An aspartate beside a row of hydrophobic side chains on one helix marks the binding site of this target, a gingipain domain-containing protein from metagenomes. Every structure and verdict on binding here comes from computation, not experiment.

Target sequence: MLVRRTPFRLSAPQSDVIIGVGHGDADAFTGHNEAPILEVGRYDPREVEGKVIKLISCQTGVKLGPDLIGNGAASFAGYKDDYLWIMDADLASTPWADKEFAGKCLMPVIDGLNALLDGKTSKETFDIELEGYRRNAEAEQDELMRALIEFNRDNAVLLGNREARVRARPGLALPFQLIPPPPIFLPLSGA

Starting minibinder, 63 residues: MSSYEINYLLALLILEKDAEYLKEKGLDNEPRIFRVLVDINDDEGYSARDFVIYNGEVYEVEE

In silico complex, binder last:
């Protein structure tokens, strides 16, 4: 349902990858105010068919992930419990400005996504993420931070086709207007 | 700042890291298209945005 809120763009470019950063529970990926964006039983399967999906959100690997696979997604990578990150105490008052606060937790995710874009399979991408958590936990001196990194690792899940890949689109004409996104530090109005 | 704004900024940071990677590897001359799930509180009710990484930059697709 809520994925259908995005206009179905038959003539627009087709993506092979869906990425979400947000909140969640077992049944739904959610946005601001817990609003469902992608929810079991409430989306058009055509929006996810054949897609490689990565959700950085809590618990969506429990029910939503399996539901996405059952409805035709190529693969799903996400988490079956909370996804936790550690904030630098000096930047705790402005978490959106602390690019390094989640680095020990998020860089494994980014390394995996980079591998996916470099043509690796969903399995190889997942293994790269897991190895990133392992290295970061092994290097971490603080017991609490190490436990949080290991928690994310242990709850990471990959579902569906382990050989799924994202294709580069060489020679693709860009038939659509491109605009730069807003600068990272500008507020995005919710009004 | 709402959690949506934080999540949207984190998604953009991820795409910027991906763009840096592709540029470093010399792979940024082939467009990569992403759909990012967002809760966009506007009259049209859109819940996703498409982005392209191309020539080391991140662009939003505008219809």
């Amino acid at each position: 349902m809520l994925v259908r809120r995005t206009p179905f763009r038959l003539s627009a470019p087709q993506s092979d990858v869906i990425i979400g950063v947000g909140h969640g529970d077992a049944d739904a990926f959610t946005g601001h105010n817990e609003a469902p964006i992608l929810e079991v039983g409430r989306y058009d399967p055509r929006e996810v068919e054949g897609k490689v999906i990565k959700l950085i959100s809590c618990q969506t690997g429990v029910k939503l992930g399996p539901d996405l696979i059952g409805n035709g997604a190529a693969s799903f990578a996400g988490y079956k419990d909370d996804y936790l990150w550690i904030m630098d105490a000096d930047l705790a008052s402005t978490p959106w400005a602390d690019k390094e606060f989640a680095g020990k937790c998020l860089m494994p995710v980014i390394d995996g996504l980079n591998a996916l874009l470099d043509g690796k399979t969903s399995k190889e991408t997942f293994d790269i993420e897991l190895e990133g958590y392992r290295r970061n936990a092994e290097a971490e001196q603080d017991e609490l931070m190490r436990a949080l990194i290991e928690f994310n690792r242990d709850n990471a899940v990959l579902l569906g086709n382990r050989e799924a890949r994202v294709r580069a689109r060489p020679g693709l004409a860009l038939p659509f207007q491109l605009i730069p996104p807003p600068p990272i530090f500008l507020p995005l109005s919710g009004a | 700042m709402s959690s949506y704004e934080i999540n949207y900024l984190l998604a953009l940071l991820i795409l910027e890291k991906d763009a840096e990677y592709l540029k470093e590897k010399g792979l940024d001359n082939e467009p990569r298209i992403f759909r990012v799930l967002v809760d966009i509180n506007d009259d049209e009710g859109y819940s996703a945005r498409d982005f392209v990484i191309y020539n080391g930059e991140v662009y939003e697709v505008e219809e």

That aspartate is target Asp118. The binder's helix lies alongside it, while the binder's first strand pairs with target Val17 and Ile19. Each candidate makes substitutions in the baseline, the best binder so far.

Problem: Does the Tyr4Arg, Tyr21Arg candidate outperform the baseline?

Solution: No, it is predicted to underperform badly. These helix tyrosines touch target His32 and hydrogen-bond to target Asp118, respectively. The arginine version cannot be reliably placed, so contacts cannot explain the loss.

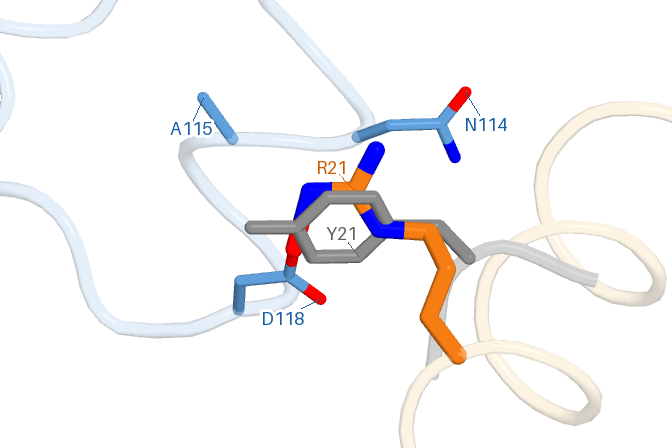
Tyr21Arg near target Asn114 and Asp118, with the old side chain gray, the new orange and the target blue. In every panel, a dashed line is a polar contact in that particular model; a bond that most other predictions lack is treated as absent in the text.

Problem: What happens to binding with Tyr21His and Val58Arg?

Solution: Predicted binding weakens. Histidine keeps the hydrogen bond to target Asp118 and adds one to target Asn114's backbone. The third-strand arginine meets target Pro181, which binder Leu12 loses. The smaller ring may cover the target helix less well, but neither substitution is isolated.

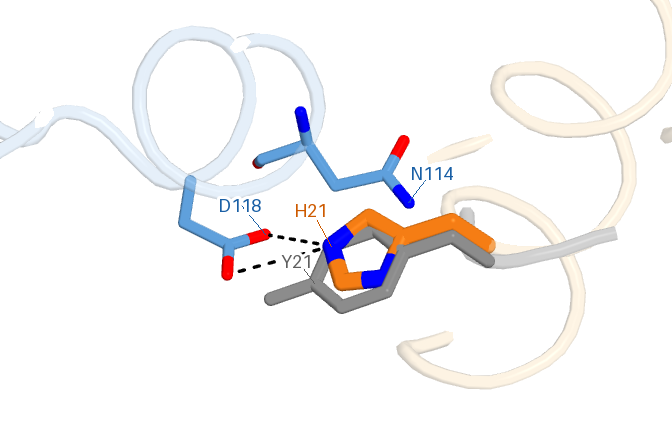
Tyr21His beside target Asn114 and Asp118.

Problem: Do Asp18Leu, Ser47Thr and Glu63Arg undermine what the baseline does well?

Solution: No, they are predicted to build on it, and all carry forward. On the binder's helix, Asp18 touches only target Leu117, whereas leucine also reaches target Leu113 and Asn114. Removing a charge from this greasy patch plausibly helps. In the loops, binder Thr47 trades hydrogen bonds with target Thr6 for contact with target Ile37, and binder Arg63 grazes target Thr6.

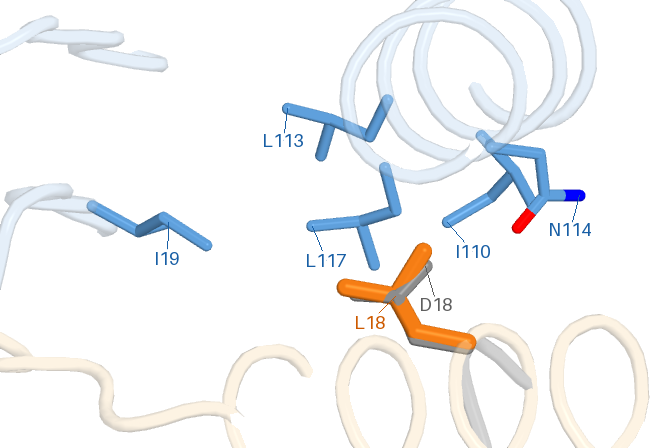
Asp18Leu among target Leu113, Asn114 and Leu117.

Problem: Would Tyr21Phe, Arg32Leu and Arg35Lys make binding weaker or stronger?

Solution: Much weaker, by prediction. Phenylalanine lacks the hydroxyl that bonds to target Asp118. On the first strand, leucine loses a hydrogen bond to target Leu117's backbone, and lysine keeps the strand pairing but bonds to target Ser11 instead of Ser15. Any of these could contribute.

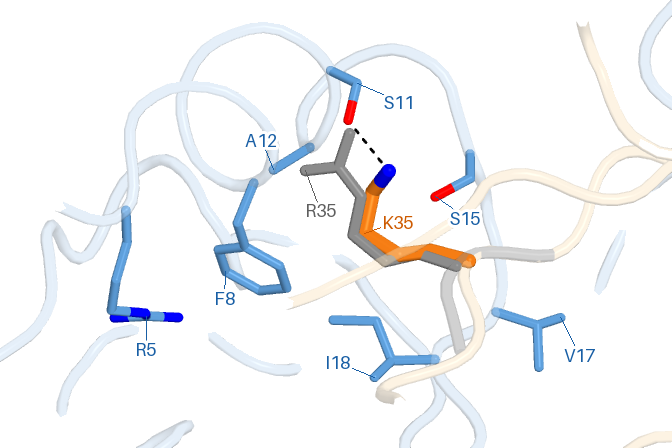
Arg35Lys near target Phe8, Ser11 and Ile18.

Problem: Does a candidate with Leu18Ile, Arg35Lys and Glu60Pro beat the baseline?

Solution: No, it is predicted to fall far short, with no dependable binding arrangement. Binder Glu60 pairs with target Ile179's backbone, which proline might disrupt. Arg35Lys recurs in a large loss, but isoleucine could also fit the target Leu117 patch poorly.

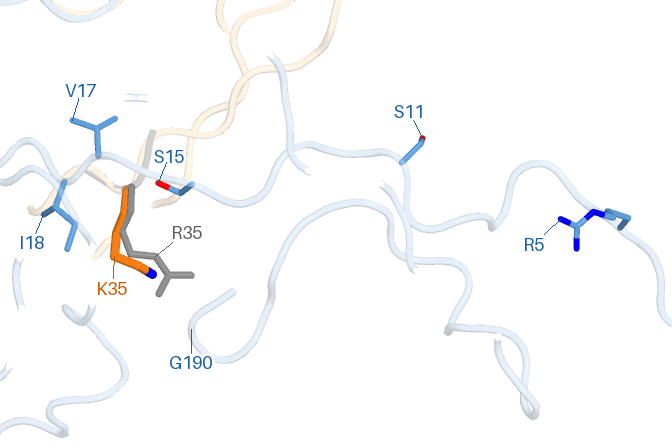
Arg35Lys with target Ser15, Val17 and Ile18.

Problem: What happens if we go with Arg32Tyr and Ile33Lys?

Solution: Modelled binding improves, and both first-strand substitutions join the baseline. Tyrosine gives up arginine's hydrogen bond to lie against target Leu117, Arg167 and Ala168, perhaps suiting that partly positive neighborhood better. Lysine leaves target Leu172 but hydrogen-bonds to target Pro13's backbone. The binder also shifts, so credit is uncertain.

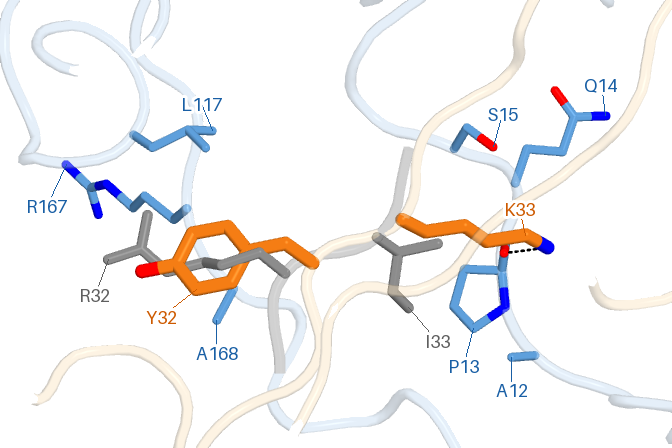
Arg32Tyr and Ile33Lys near target Pro13, Ser15, Leu117 and Arg167.

Problem: Do Glu16Phe and Val36Phe undermine the baseline?

Solution: Yes, severely, in the prediction. Binder Phe16 reaches target Met1, Val3 and Phe185, where glutamate has no steady partner. Binder Phe36 presses against target Ile19 and Val21, where valine only brushes the former. The binder moves, suggesting the paired strand may lack room for a ring.

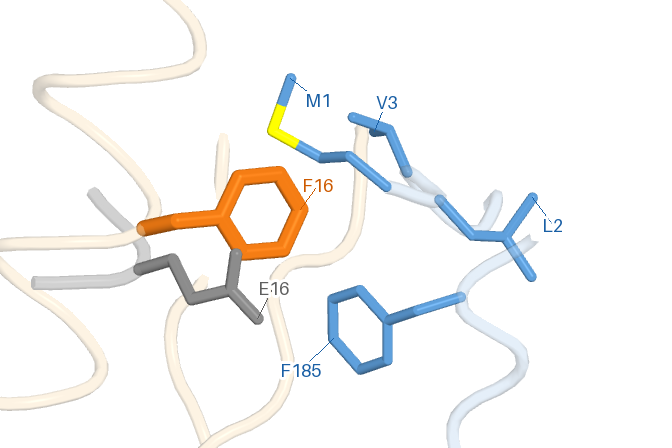
Glu16Phe beside target Met1, Val3 and Phe185.

Problem: Would Thr47Arg with Tyr59Glu bind more weakly or more strongly?

Solution: Probably neither; predicted binding is roughly equal. The loop arginine keeps threonine's contact with target Ile37. The third-strand glutamate loses tyrosine's contact with target Leu178, which seems dispensable here.

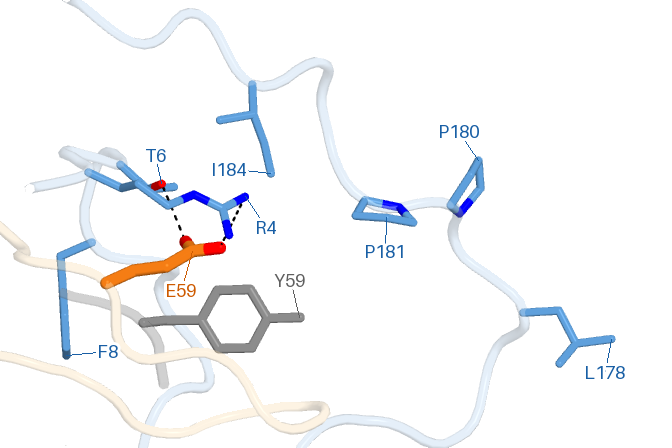
Tyr59Glu near target Thr6 and Leu178.

Problem: Does the Tyr54His, Glu60Gly candidate outperform the baseline?

Solution: No, its computed binding is far poorer. On the second strand, histidine loses tyrosine's contact with target Leu174. Glycine gains a backbone bond to target Ile179 as the binder shifts, but binder Lys33 and Arg35 leave target Ser15. Lost hydrophobic cover or a floppier sheet could be responsible.

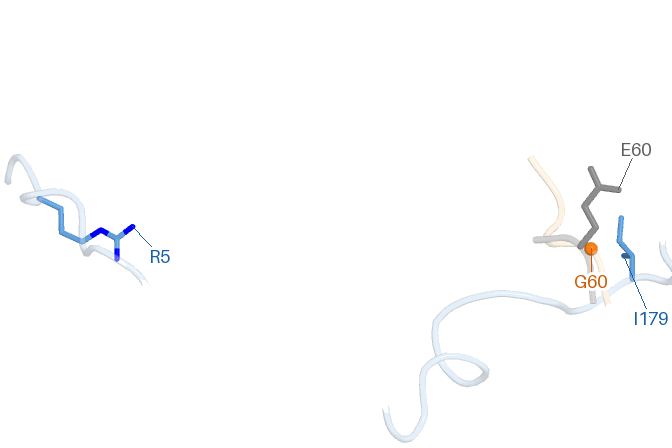
Glu60Gly with target Arg5 and Ile179.

Problem: How does binding respond to Lys33Tyr and Phe34Thr?

Solution: It is predicted to get much weaker, and no trustworthy complex emerges. Binder Phe34 spans target Val17, Ile19 and Leu117, a hydrophobic cluster that small, polar threonine probably cannot fill. Replacing the lysine that bonds to target Pro13 may also matter.

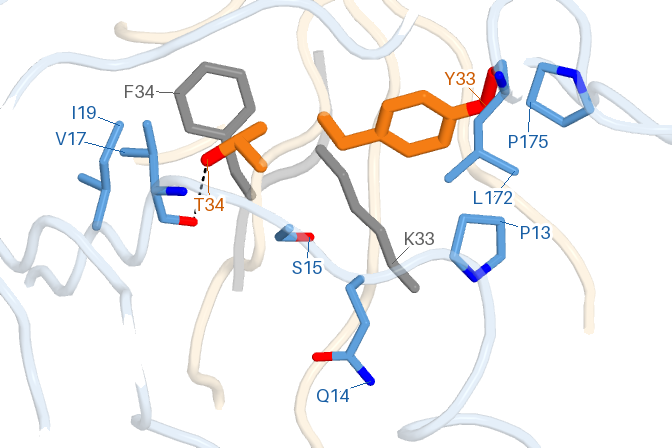
Lys33Tyr and Phe34Thr near target Pro13, Val17 and Ile19.

Problem: Do Leu15Ile, Pro31Tyr and Val52Met undercut the baseline?

Solution: Yes, the predicted loss is large. The loop tyrosine exchanges proline's contact with target Leu172 for target Arg169, Pro170, Gly171 and Leu174, while binder Leu27 leaves target Asp118. The isoleucine and methionine merely skim the target. A rearranged loop may cost more than its new contacts return.

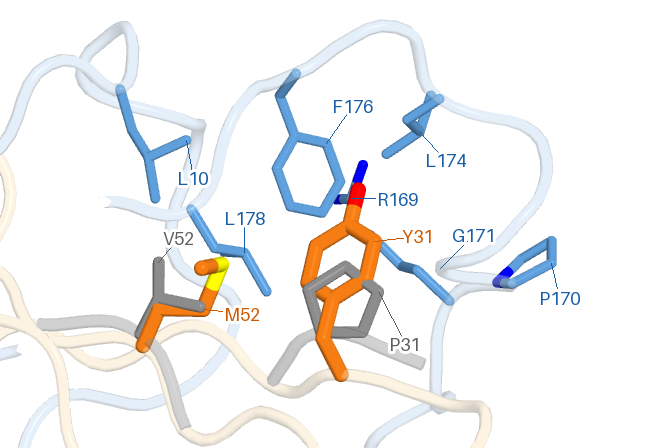
Pro31Tyr and Val52Met with target Arg169, Leu174 and Leu178.

Problem: Would Tyr4Phe, Lys33His and Tyr59Ile weaken binding or strengthen it?

Solution: Probably neither, as modelled. Phenylalanine retains only target His32 among tyrosine's partners, and isoleucine loses target Leu178. Histidine drops the bond to target Pro13 but pairs with target Asp16's backbone, so gains may offset losses.

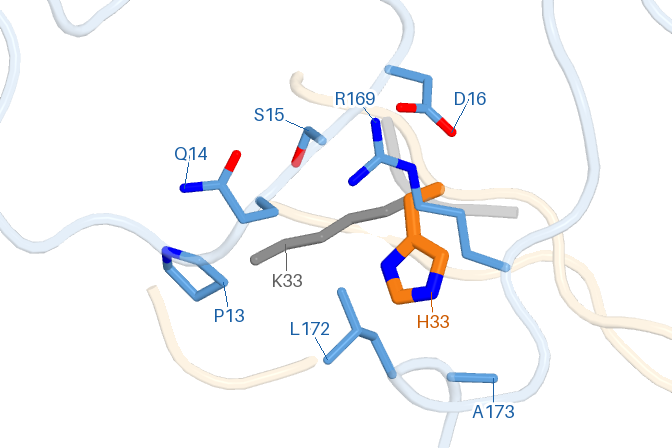
Lys33His near target Ser15, Asp16 and Arg169.

Problem: Do Leu27Glu, Glu30Ser and Asp39Phe outdo the baseline?

Solution: No, predicted binding is far worse, and the binder finds no convincing placement. The original loop residues touch target Asp118, Ala168 and Ile37, respectively. Glutamate might be repelled by that aspartate, though this remains a guess.

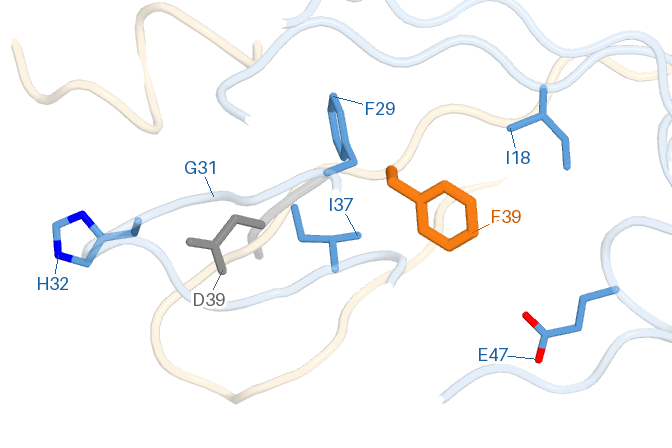
Asp39Phe, laid onto the baseline's pose, near target Gly31, His32 and Ile37.

Problem: What happens with Leu10Tyr, Tyr32Ile and Tyr59Ile?

Solution: Nothing really; predicted binding is roughly unchanged. On the helix, binder Tyr10 keeps leucine's partners and adds target Ala92 and Pro95. Binder Ile32 holds target Leu117 and Arg167 but loses Ala168, and binder Ile59 disengages. These changes may cancel.

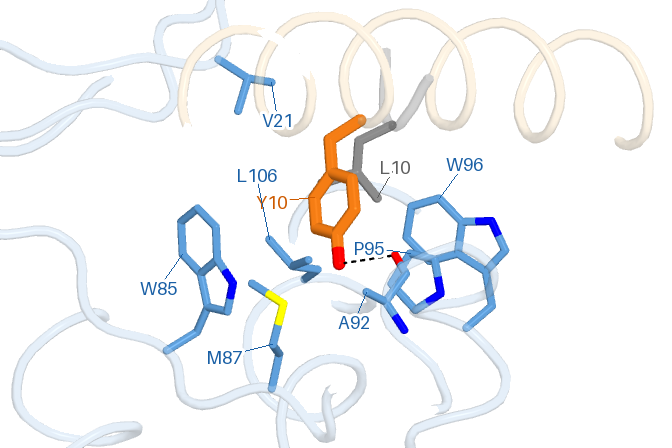
Leu10Tyr among target Trp85, Ala92 and Pro95.

Problem: Do Leu10Ile and Val38Thr undermine the baseline's strengths?

Solution: No, they are predicted to add to them, and both are kept. Isoleucine, like leucine, meets target Val21, Trp85 and Leu106, and the loop threonine, like valine, grazes target Ile37. Binder Ile14 gains target Trp96, hinting at a better-seated helix, but the contacts explain little.

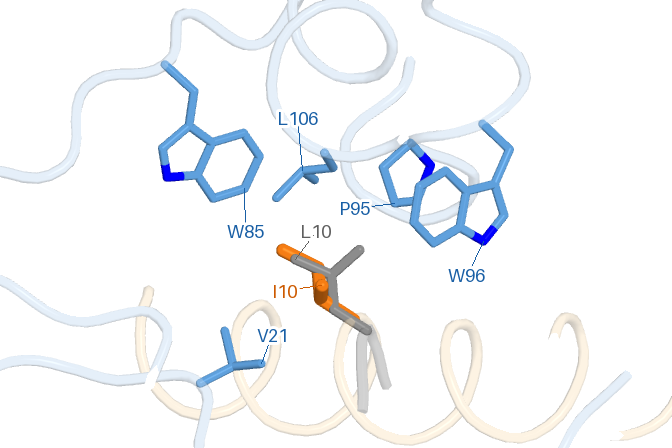
Leu10Ile among target Val21, Trp85 and Leu106.

Problem: Would the Tyr4His, Lys23Asn candidate be a weaker binder or a stronger one?

Solution: It is expected to be about equal. Histidine keeps a ring against target His32 and adds a hydrogen bond without evident benefit. Binder position 23, also helical, has no steady target contact either way.

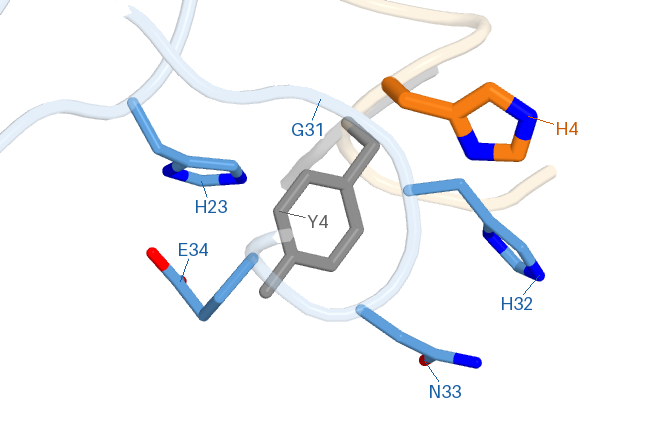
Tyr4His beside target His23 and His32.

Problem: Do Asn7His, Asp39Gln and Tyr59Leu outperform the baseline?

Solution: No, they underperform in the prediction. The helix histidine adds target His23, while leucine keeps target Leu178 but loses Pro180. Binder Asp39 rests against target Gly31, His32 and Ile37, bonding to that histidine's backbone. Longer glutamine loses the bond and sits loosely, a plausible cause.

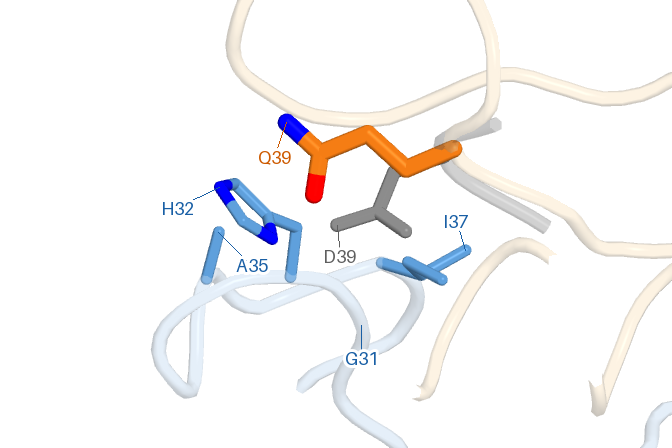
Asp39Gln near target Gly31, His32 and Ile37.

Problem: What becomes of binding with Glu16Phe and Lys33Val?

Solution: Computed binding hardly changes. Phenylalanine meets target Pro181 and Pro182 instead of Met1, and valine keeps target Ser15 while swapping target Leu172 for Arg169. Tolerance of Glu16Phe here points toward Val36Phe as the likelier cause of their earlier joint loss.

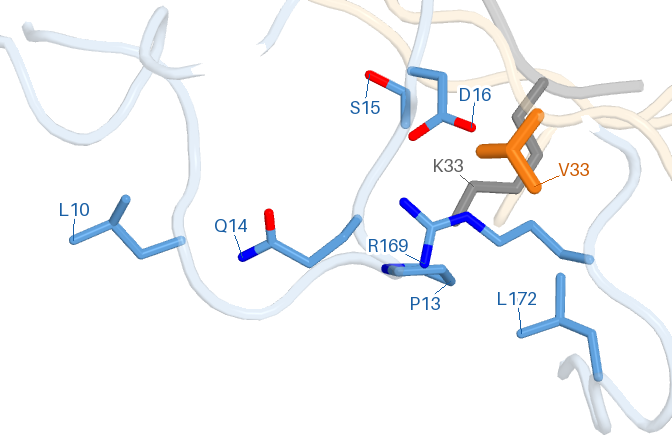
Lys33Val near target Ser15, Arg169 and Leu172.

The best design carries Leu10Ile, Asp18Leu, Arg32Tyr, Ile33Lys, Val38Thr, Ser47Thr and Glu63Arg, and is predicted to bind far better than the start.

Final sequence: MSSYEINYLIALLILEKLAEYLKEKGLDNEPYKFRVLTDINDDEGYTARDFVIYNGEVYEVER

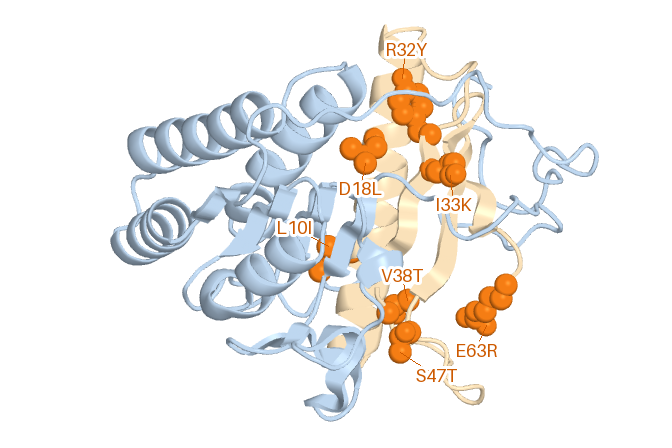
The final complex, with the target pale blue, the binder pale orange and substituted side chains as orange spheres.

The predictions favor a hydrophobic helix face, with binder Ile10 against target Val21, Trp85 and Leu106, and binder Leu18 against target Leu113 and Leu117. Beside it, binder Tyr21 and Lys25 offer target Asp118 a hydroxyl and a positive charge. They also favor a strand paired with target Val17 and Ile19, carrying nonpolar bulk at binder Tyr32, Phe34 and Leu37, followed by a short hydrogen-bonding side chain at binder position 39. Binder positions 33, 47 and 59 accept some variety.

Since substitutions always come in groups, the warnings are tentative. The predictions lean against a ring at binder position 36, a small polar residue at 34, an acid at 27, proline or glycine at 60, and replacing binder Tyr21, Pro31, Arg35 or Tyr54.